Tuning a minibinder against a Mycobacteriaceae tail terminator

The starting design was a 70-residue minibinder that laid two helices across its target, the tail terminator from Mycobacteriaceae. Binding was never measured: every structure and outcome here came from a structure prediction model.

Target sequence: MTVELYDLEAPDLEDFTACWLQPLVRASTDHNVNDGFPFVLVQRITGSEYPDCGMADEIVQLDIMDNDPQSASRLHRKVHRRMLYLARYAVDVEMSDGSIANADYVRPTLLPQRMDYTNDLIIRYVARYQMGLSYVAAT

Starting binder sequence: SELLEKVFEKFDEKNEIILKYMAVMNNGDMSDPENAKKAKELYAEFKKAKAKHYAAVKAWKEEEREKARQ

In silico complex, binder last:
Amino acid sequence: MTVELYDLEAPDLEDFTACWLQPLVRASTDHNVNDGFPFVLVQRITGSEYPDCGMADEIVQLDIMDNDPQSASRLHRKVHRRMLYLARYAVDVEMSDGSIANADYVRPTLLPQRMDYTNDLIIRYVARYQMGLSYVAAT
Amino acid sequence: SELLEKVFEKFDEKNEIILKYMAVMNNGDMSDPENAKKAKELYAEFKKAKAKHYAAVKAWKEEEREKARQ
């Protein structure tokens, strides 16, 4: 028995972005941050799909977190530059399942800025990027 | 280099098209068939421009690999 599902979908934005950031910094889509710092949390916070064009236009938020202010300051600039590289060059990214994807476009919509966090000992920078992803075959 | 300049040129071309597409999607009434047609046409143009940008990046990266071997 199979439940009918549309046969195309956008690549997983959170996994895509986390995989792109891994060589620079530990990045995860999970809210569990107990494994230490520095750390980037990757979350899709909103988006739209246009099935007639076969694409999704989504916003990814990065929470760039560290327990040292100078380390956090250096890190958020490097994370931003890693995302700018992705924006400027059509980079193929290996997803966690081994498939290859790339983004149609990547645009910064919120430059990294320091934001309060409930734990005062944690330094948090928030950044947001608009990303377009074309549908691929769903499996 | 000349290939890197081509990368920037193709990026700019792609970017102009996607901005026009976004303007139609954000400002147009998609229940109007004319706006839906325009959006579809712009996205088709975008895909062509993305392919050219991707090819330019590949050519530039091949040049960089050749330099590294010398």

Along the binder's first helix, Val7 and Phe11 met the target's Tyr89 and Arg88, while Ile18 and Met25 rested on its strand residues Tyr105 and Tyr50. The second helix ran back from the target's Cys53 and Met55, past Asp104, to the loop holding Tyr89. Each mutant of the binder was built on, and compared with, the best design so far, called the reference.

The first mutation, Phe46→Trp, enlarged a ring that lay against the target's Asp104. It underperformed in silico, and the starting design remained the reference. The binder could not be placed reliably, so crowding by the larger ring was only a possible explanation.

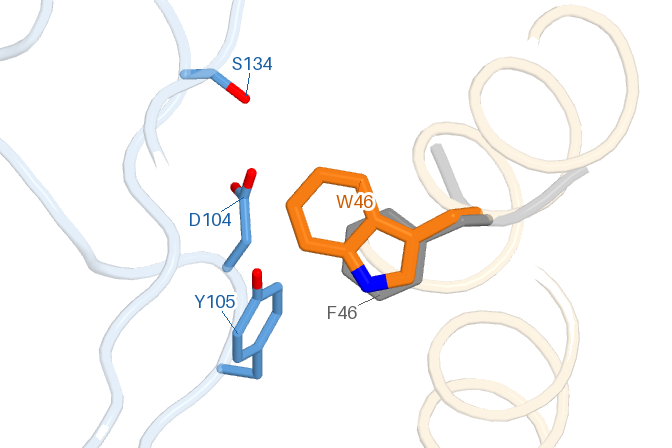
Phe46→Trp overlaid on the earlier pose near target Asp104, with the old side chain gray, the new one orange and target residues blue. Only one of the repeated predictions is pictured each time, with dashes for its possible hydrogen bonds; the discussion ignores those that don't recur across predictions.

Val57→His altered a contact with the target's Tyr89. The calculation was indifferent, and valine stayed. Histidine reached the target's Ala90 as well, but the binder's Tyr54 traded a hydrogen bond to target Asp92 for one to the Val91 backbone, so gains and losses may have cancelled.

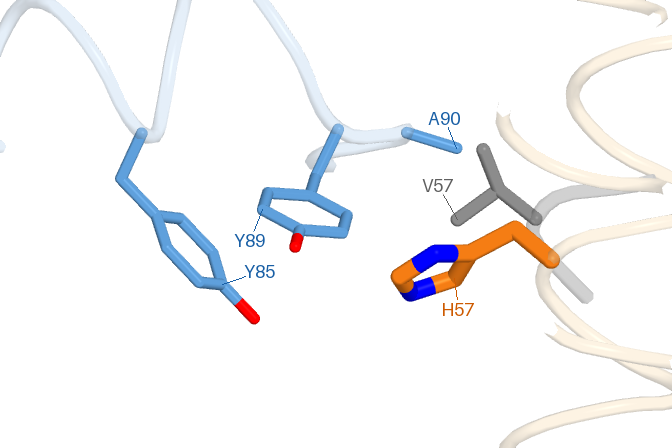
Val57→His beside target Tyr89 and Ala90.

Next came Ile18→Tyr, where isoleucine had leaned on the target's Tyr105. This mutant outperformed the reference in silico and replaced it. Tyrosine kept that contact, extended to the target's Met55 and hydrogen-bonded to its Asp57. The site probably suited a ring that could cover nonpolar surface while delivering a hydroxyl to a carboxylate.

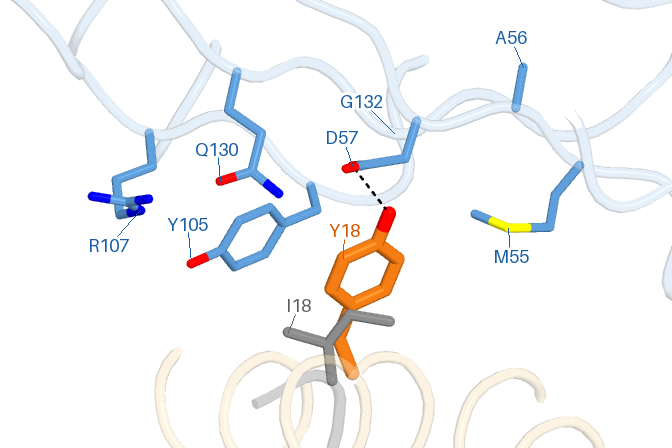
Ile18→Tyr among target Met55, Asp57 and Tyr105.

Lys14→Asn/Asn15→Glu/Tyr54→Trp changed residues that had touched, respectively, the target's Asp104 backbone, its Tyr105, and its Ala90 and Asp92. The calculation strongly disfavored the trio, which was discarded. No dependable arrangement emerged. Losing the hydrogen bonds of binder Lys14 and Tyr54 may have mattered, but no single mutation could be blamed.

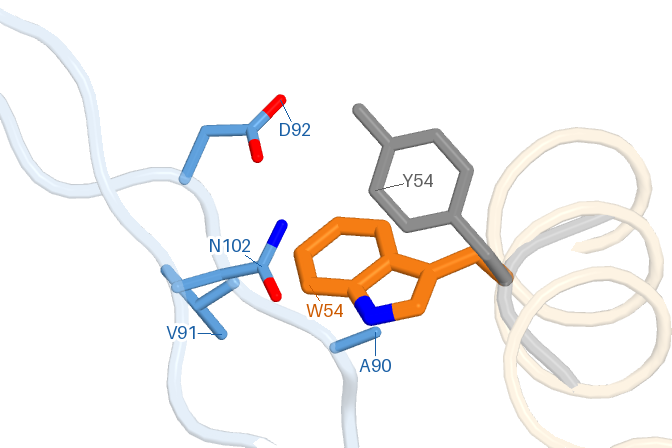
Tyr54→Trp overlaid on the earlier pose near target Ala90 and Asp92.

Leu19→Glu replaced a leucine that only grazed the target's Tyr105. Favored by the calculation, it became the reference. Glutamate lay against that tyrosine and hydrogen-bonded to it, which likely turned a marginal position into a useful polar contact.

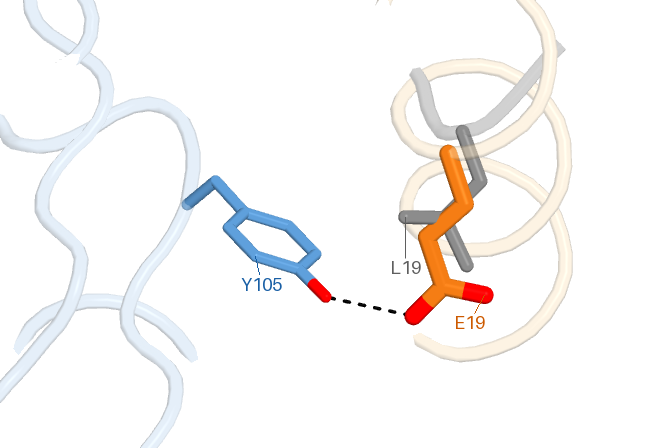
Leu19→Glu next to target Tyr105.

With Met22→His, the residue exchanged was by now resting on the target's Tyr50 and Asp57. The prediction hardly moved, and the reference stood. Histidine formed a hydrogen bond to Asp57 but let go of Tyr50, apparently an even trade.

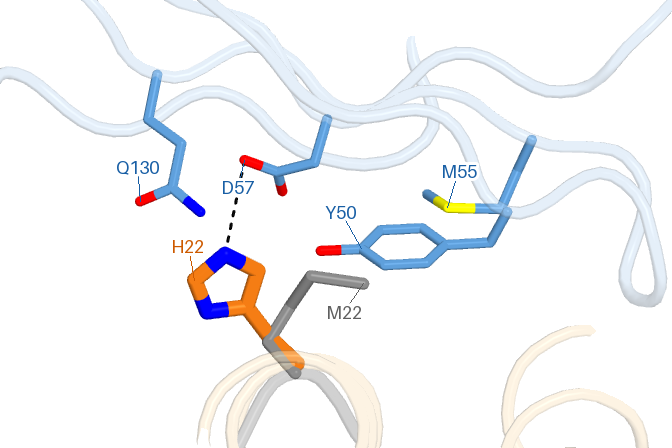
Met22→His near target Tyr50 and Asp57.

Tyr18→Glu removed the ring that touched the target's Met55, Tyr105 and Gly132 and bonded to Asp57. It underperformed badly in silico, so tyrosine was retained. Glutamate found a salt bridge with the target's Arg107, but the binder shifted and its Glu19 lost the hydrogen bond to Tyr105. An ion pair seemingly could not replace the ring's packing, and the acidic Asp57 may have repelled the new charge.

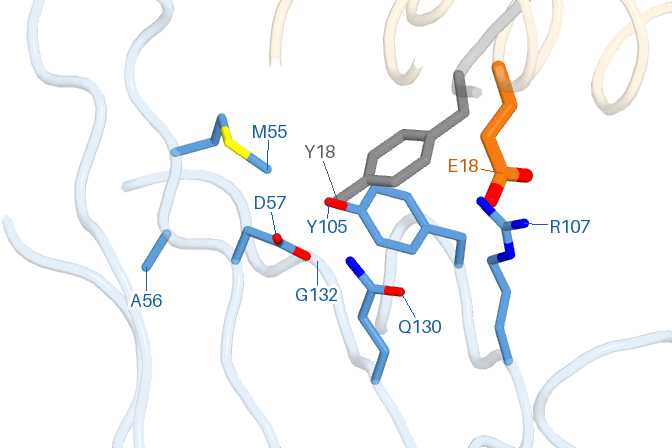
Tyr18→Glu among target Asp57, Tyr105 and Arg107.

Phe46→Lys put a positive charge where the ring met the target's Asp104. It was heavily disfavored by the calculation and dropped. Despite the opposite charges, no trustworthy complex was predicted. Taken with the tryptophan result, this suggested that phenylalanine's size and shape mattered, perhaps also for holding the binder's helices together.

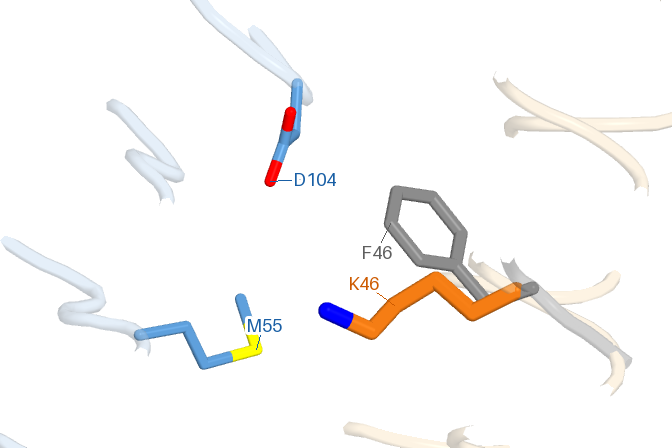
Phe46→Lys overlaid on the earlier pose near target Met55 and Asp104.

Tyr21→Leu trimmed a side chain lying over the target's Cys53 and Met55. The mutant outperformed in silico and was carried forward. Leucine kept only the Met55 contact, so the contacts did not explain the gain; its strong preference for helices may have contributed.

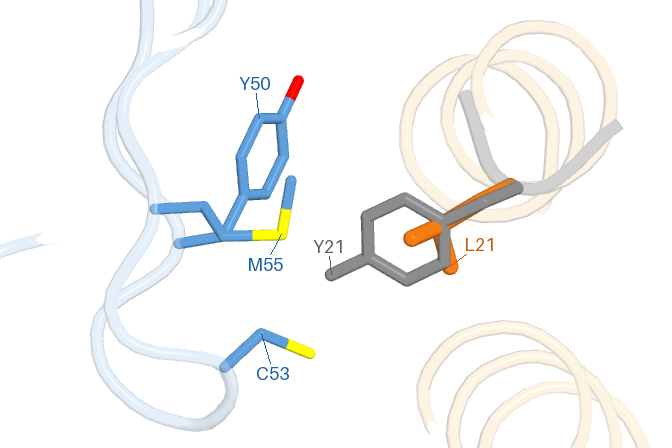
Tyr21→Leu beside target Cys53 and Met55.

Val7→Phe/Lys14→Asn/Val57→Phe changed both valines on the target's Tyr89, along with the lysine bonded to its Asp104 backbone. The calculation disfavored it by a wide margin, leaving the reference in place. The rings touched more of the target around Tyr89, but Asn14 scarcely reached Asp104. The binder's Lys50 also lost its salt bridge to Asp104, and its His53 lost a bond to the target's Arg88 backbone. Added bulk probably could not repay those polar losses.

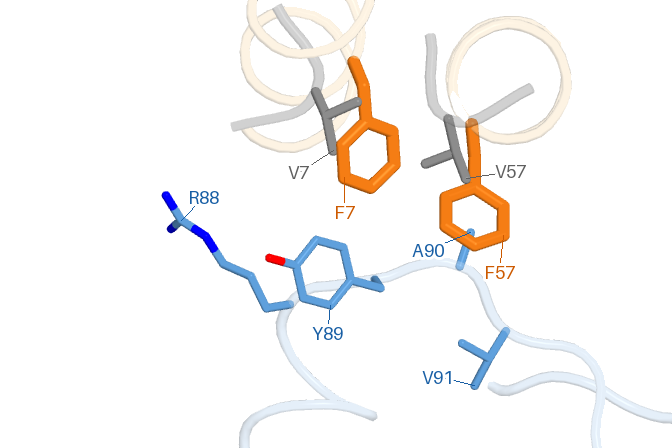
Val7→Phe and Val57→Phe around target Arg88, Tyr89 and Ala90.

In Val7→Trp/Phe11→Asp/Met22→Trp, the old residues had contacted the target's Tyr89, its Ala87 and Arg88, and its Tyr50 and Asp57. This combination underperformed in silico and was set aside. Trp7 bonded to the backbone of target Arg88, Asp11 paired with that arginine's charge, and Trp22 reached target Gln130. However, binder Phe8 and Leu21 lost contacts and Asn26 lost a hydrogen bond, possibly outweighing the additions.

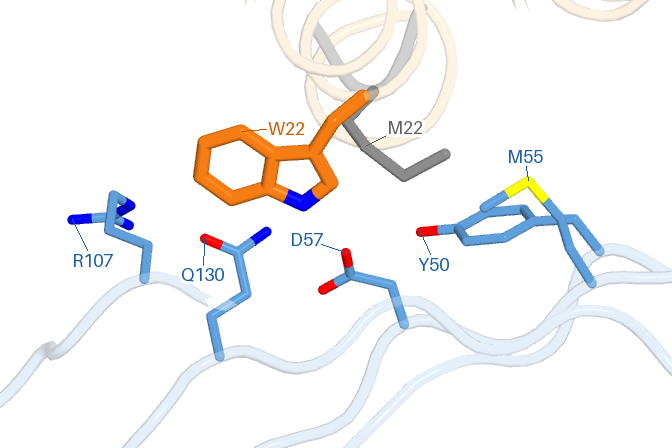
Met22→Trp near target Tyr50, Asp57 and Gln130.

Lys10→Arg concerned a residue with no lasting hold on the target. The computed result was essentially unchanged, and lysine stayed. Arginine found no stable partner either, presumably why the swap mattered so little.

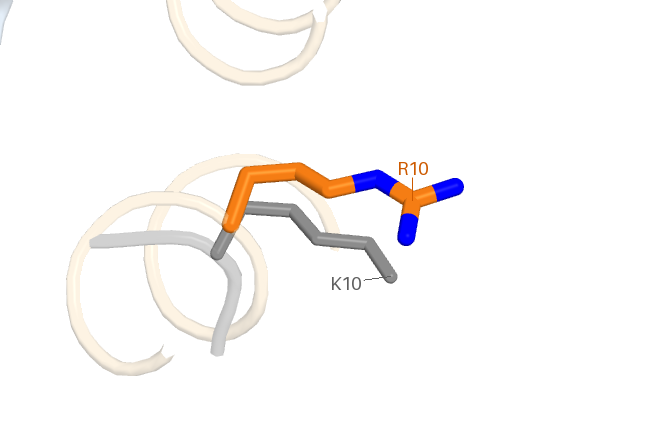
Lys10→Arg, with no target residue near enough to draw.

Phe11→Trp/Tyr18→Glu/Met25→Gln altered the contacts with the target's Ala87 and Arg88, its patch around Met55 and Tyr105, and its Tyr50. In silico it underperformed severely and was not kept. The binder's placement was uncertain. Glu18 had been damaging alone and was a likely contributor, though the other mutations could not be judged separately.

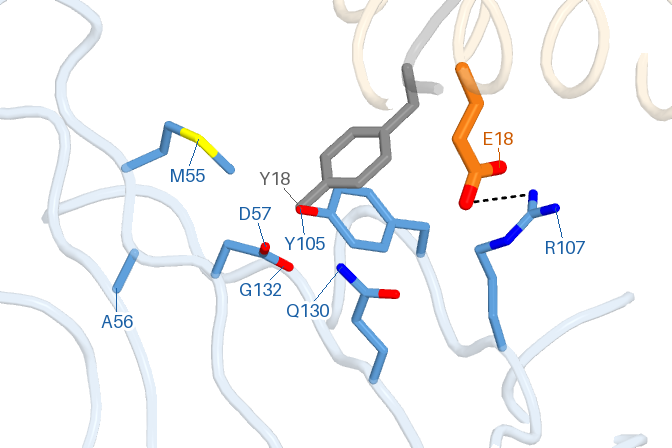
Tyr18→Glu near target Met55, Asp57 and Tyr105.

Met22→Phe revisited the methionine on the target's Tyr50 and Asp57. It came out about level in the calculation and did not displace the reference. The ring touched only Asp57. The binder's Tyr18 and Met25 gained contacts while its Asn26 lost a hydrogen bond to Tyr50, plausibly balancing out.

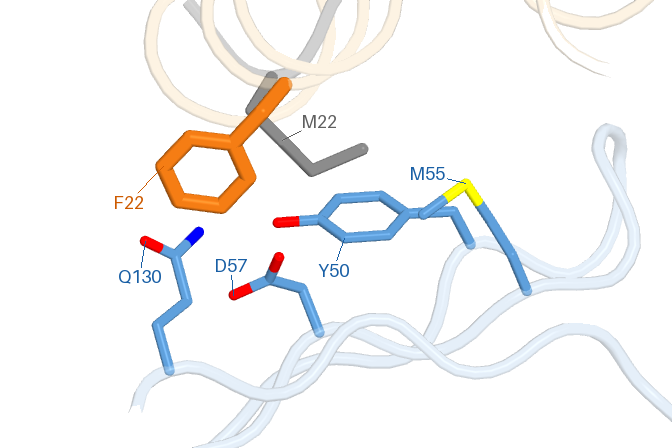
Met22→Phe beside target Tyr50 and Asp57.

Lys14→Tyr/Met25→Tyr/Val57→Trp introduced aromatics at positions facing the target's Asp104, Tyr50 and Tyr89. Sharply disfavored by the calculation, it went no further. There was no reliable complex to inspect, although excess bulk or the loss of the lysine's hydrogen bond could have been responsible.

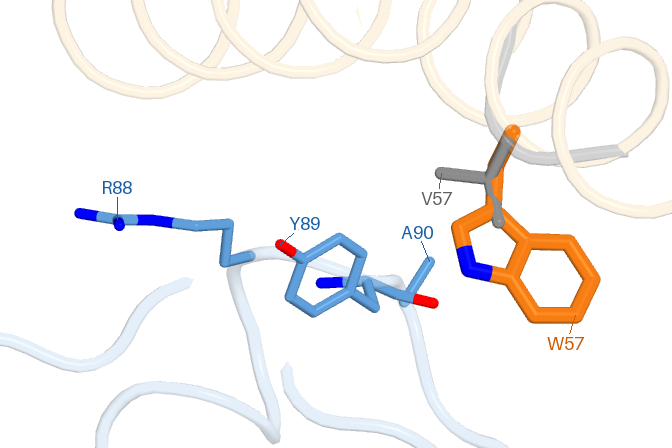
Val57→Trp overlaid on the earlier pose near target Arg88, Tyr89 and Ala90.

Phe8→His/Met22→Phe/Tyr43→Lys replaced residues touching the target's Arg88 and Tyr89, its Tyr50 and Asp57, and its Cys53 and Met55. The calculation favored this mutant, and all three mutations entered the reference. His8 kept both neighbors and added a hydrogen bond to Arg88, while Phe22 lay against Asp57. Lys43 preserved the tyrosine's packing and its bond to the Cys53 backbone. Since Phe22 alone had been neutral, the gain probably involved His8, Lys43 or the combination.

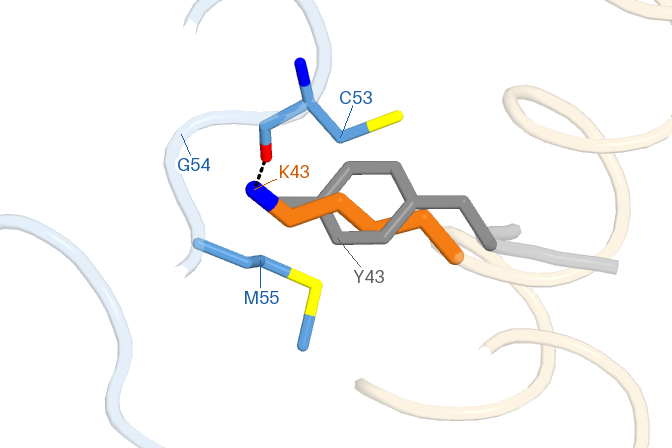
Tyr43→Lys beside target Cys53, Gly54 and Met55.

Lys61→Arg changed a residue that just brushed the target's Tyr85 and Tyr89. It made no appreciable difference in silico, and the reference held. Arginine hydrogen-bonded to Tyr85 and the Tyr89 backbone, so the contacts alone did not account for the flat result.

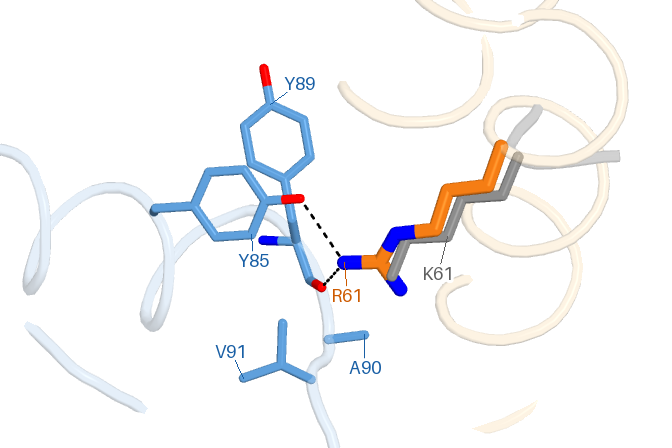
Lys61→Arg near target Tyr85 and Tyr89.

The best design overall thus carried Phe8→His/Ile18→Tyr/Leu19→Glu/Tyr21→Leu/Met22→Phe/Tyr43→Lys. It far outperformed the starting design in silico, and its interface was predicted with confidence.

Final binder sequence: SELLEKVHEKFDEKNEIYEKLFAVMNNGDMSDPENAKKAKELKAEFKKAKAKHYAAVKAWKEEEREKARQ

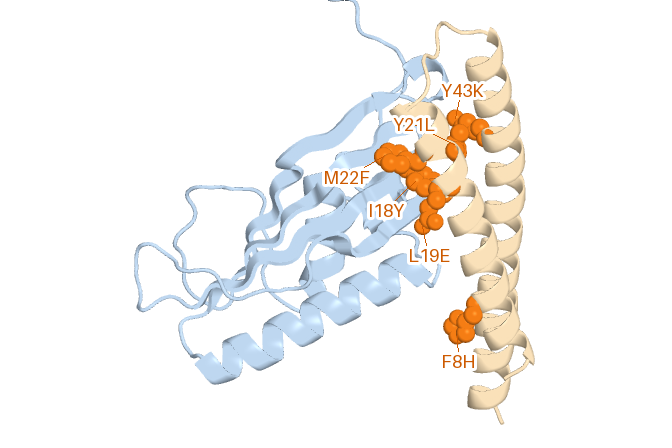
The whole final complex, with the target pale blue, the binder pale orange and side chains that differ from the start as orange spheres.

What, then, did this target want from a binder? Against its strands, the predictions favored a tyrosine at binder position 18, spanning target Met55 and Tyr105 and bonding to Asp57, supported by glutamate at 19 and leucine at 21. Around the target's Asp104, they favored keeping the binder's Phe46, and the leading designs all held Lys14 and Lys50, although Lys14 was only ever changed alongside other residues. Histidine at 8 and lysine at 43, each able to pack and hydrogen-bond, were favored as part of a set, while positions 10, 22, 57 and 61 tolerated the single substitutions tried.

The predictions argued against glutamate at 18, against tryptophan or lysine at 46, and against combinations that removed Lys14 while adding large rings near the target's Tyr89 loop. New contacts did not guarantee better predicted binding, particularly when established ones were lost in exchange.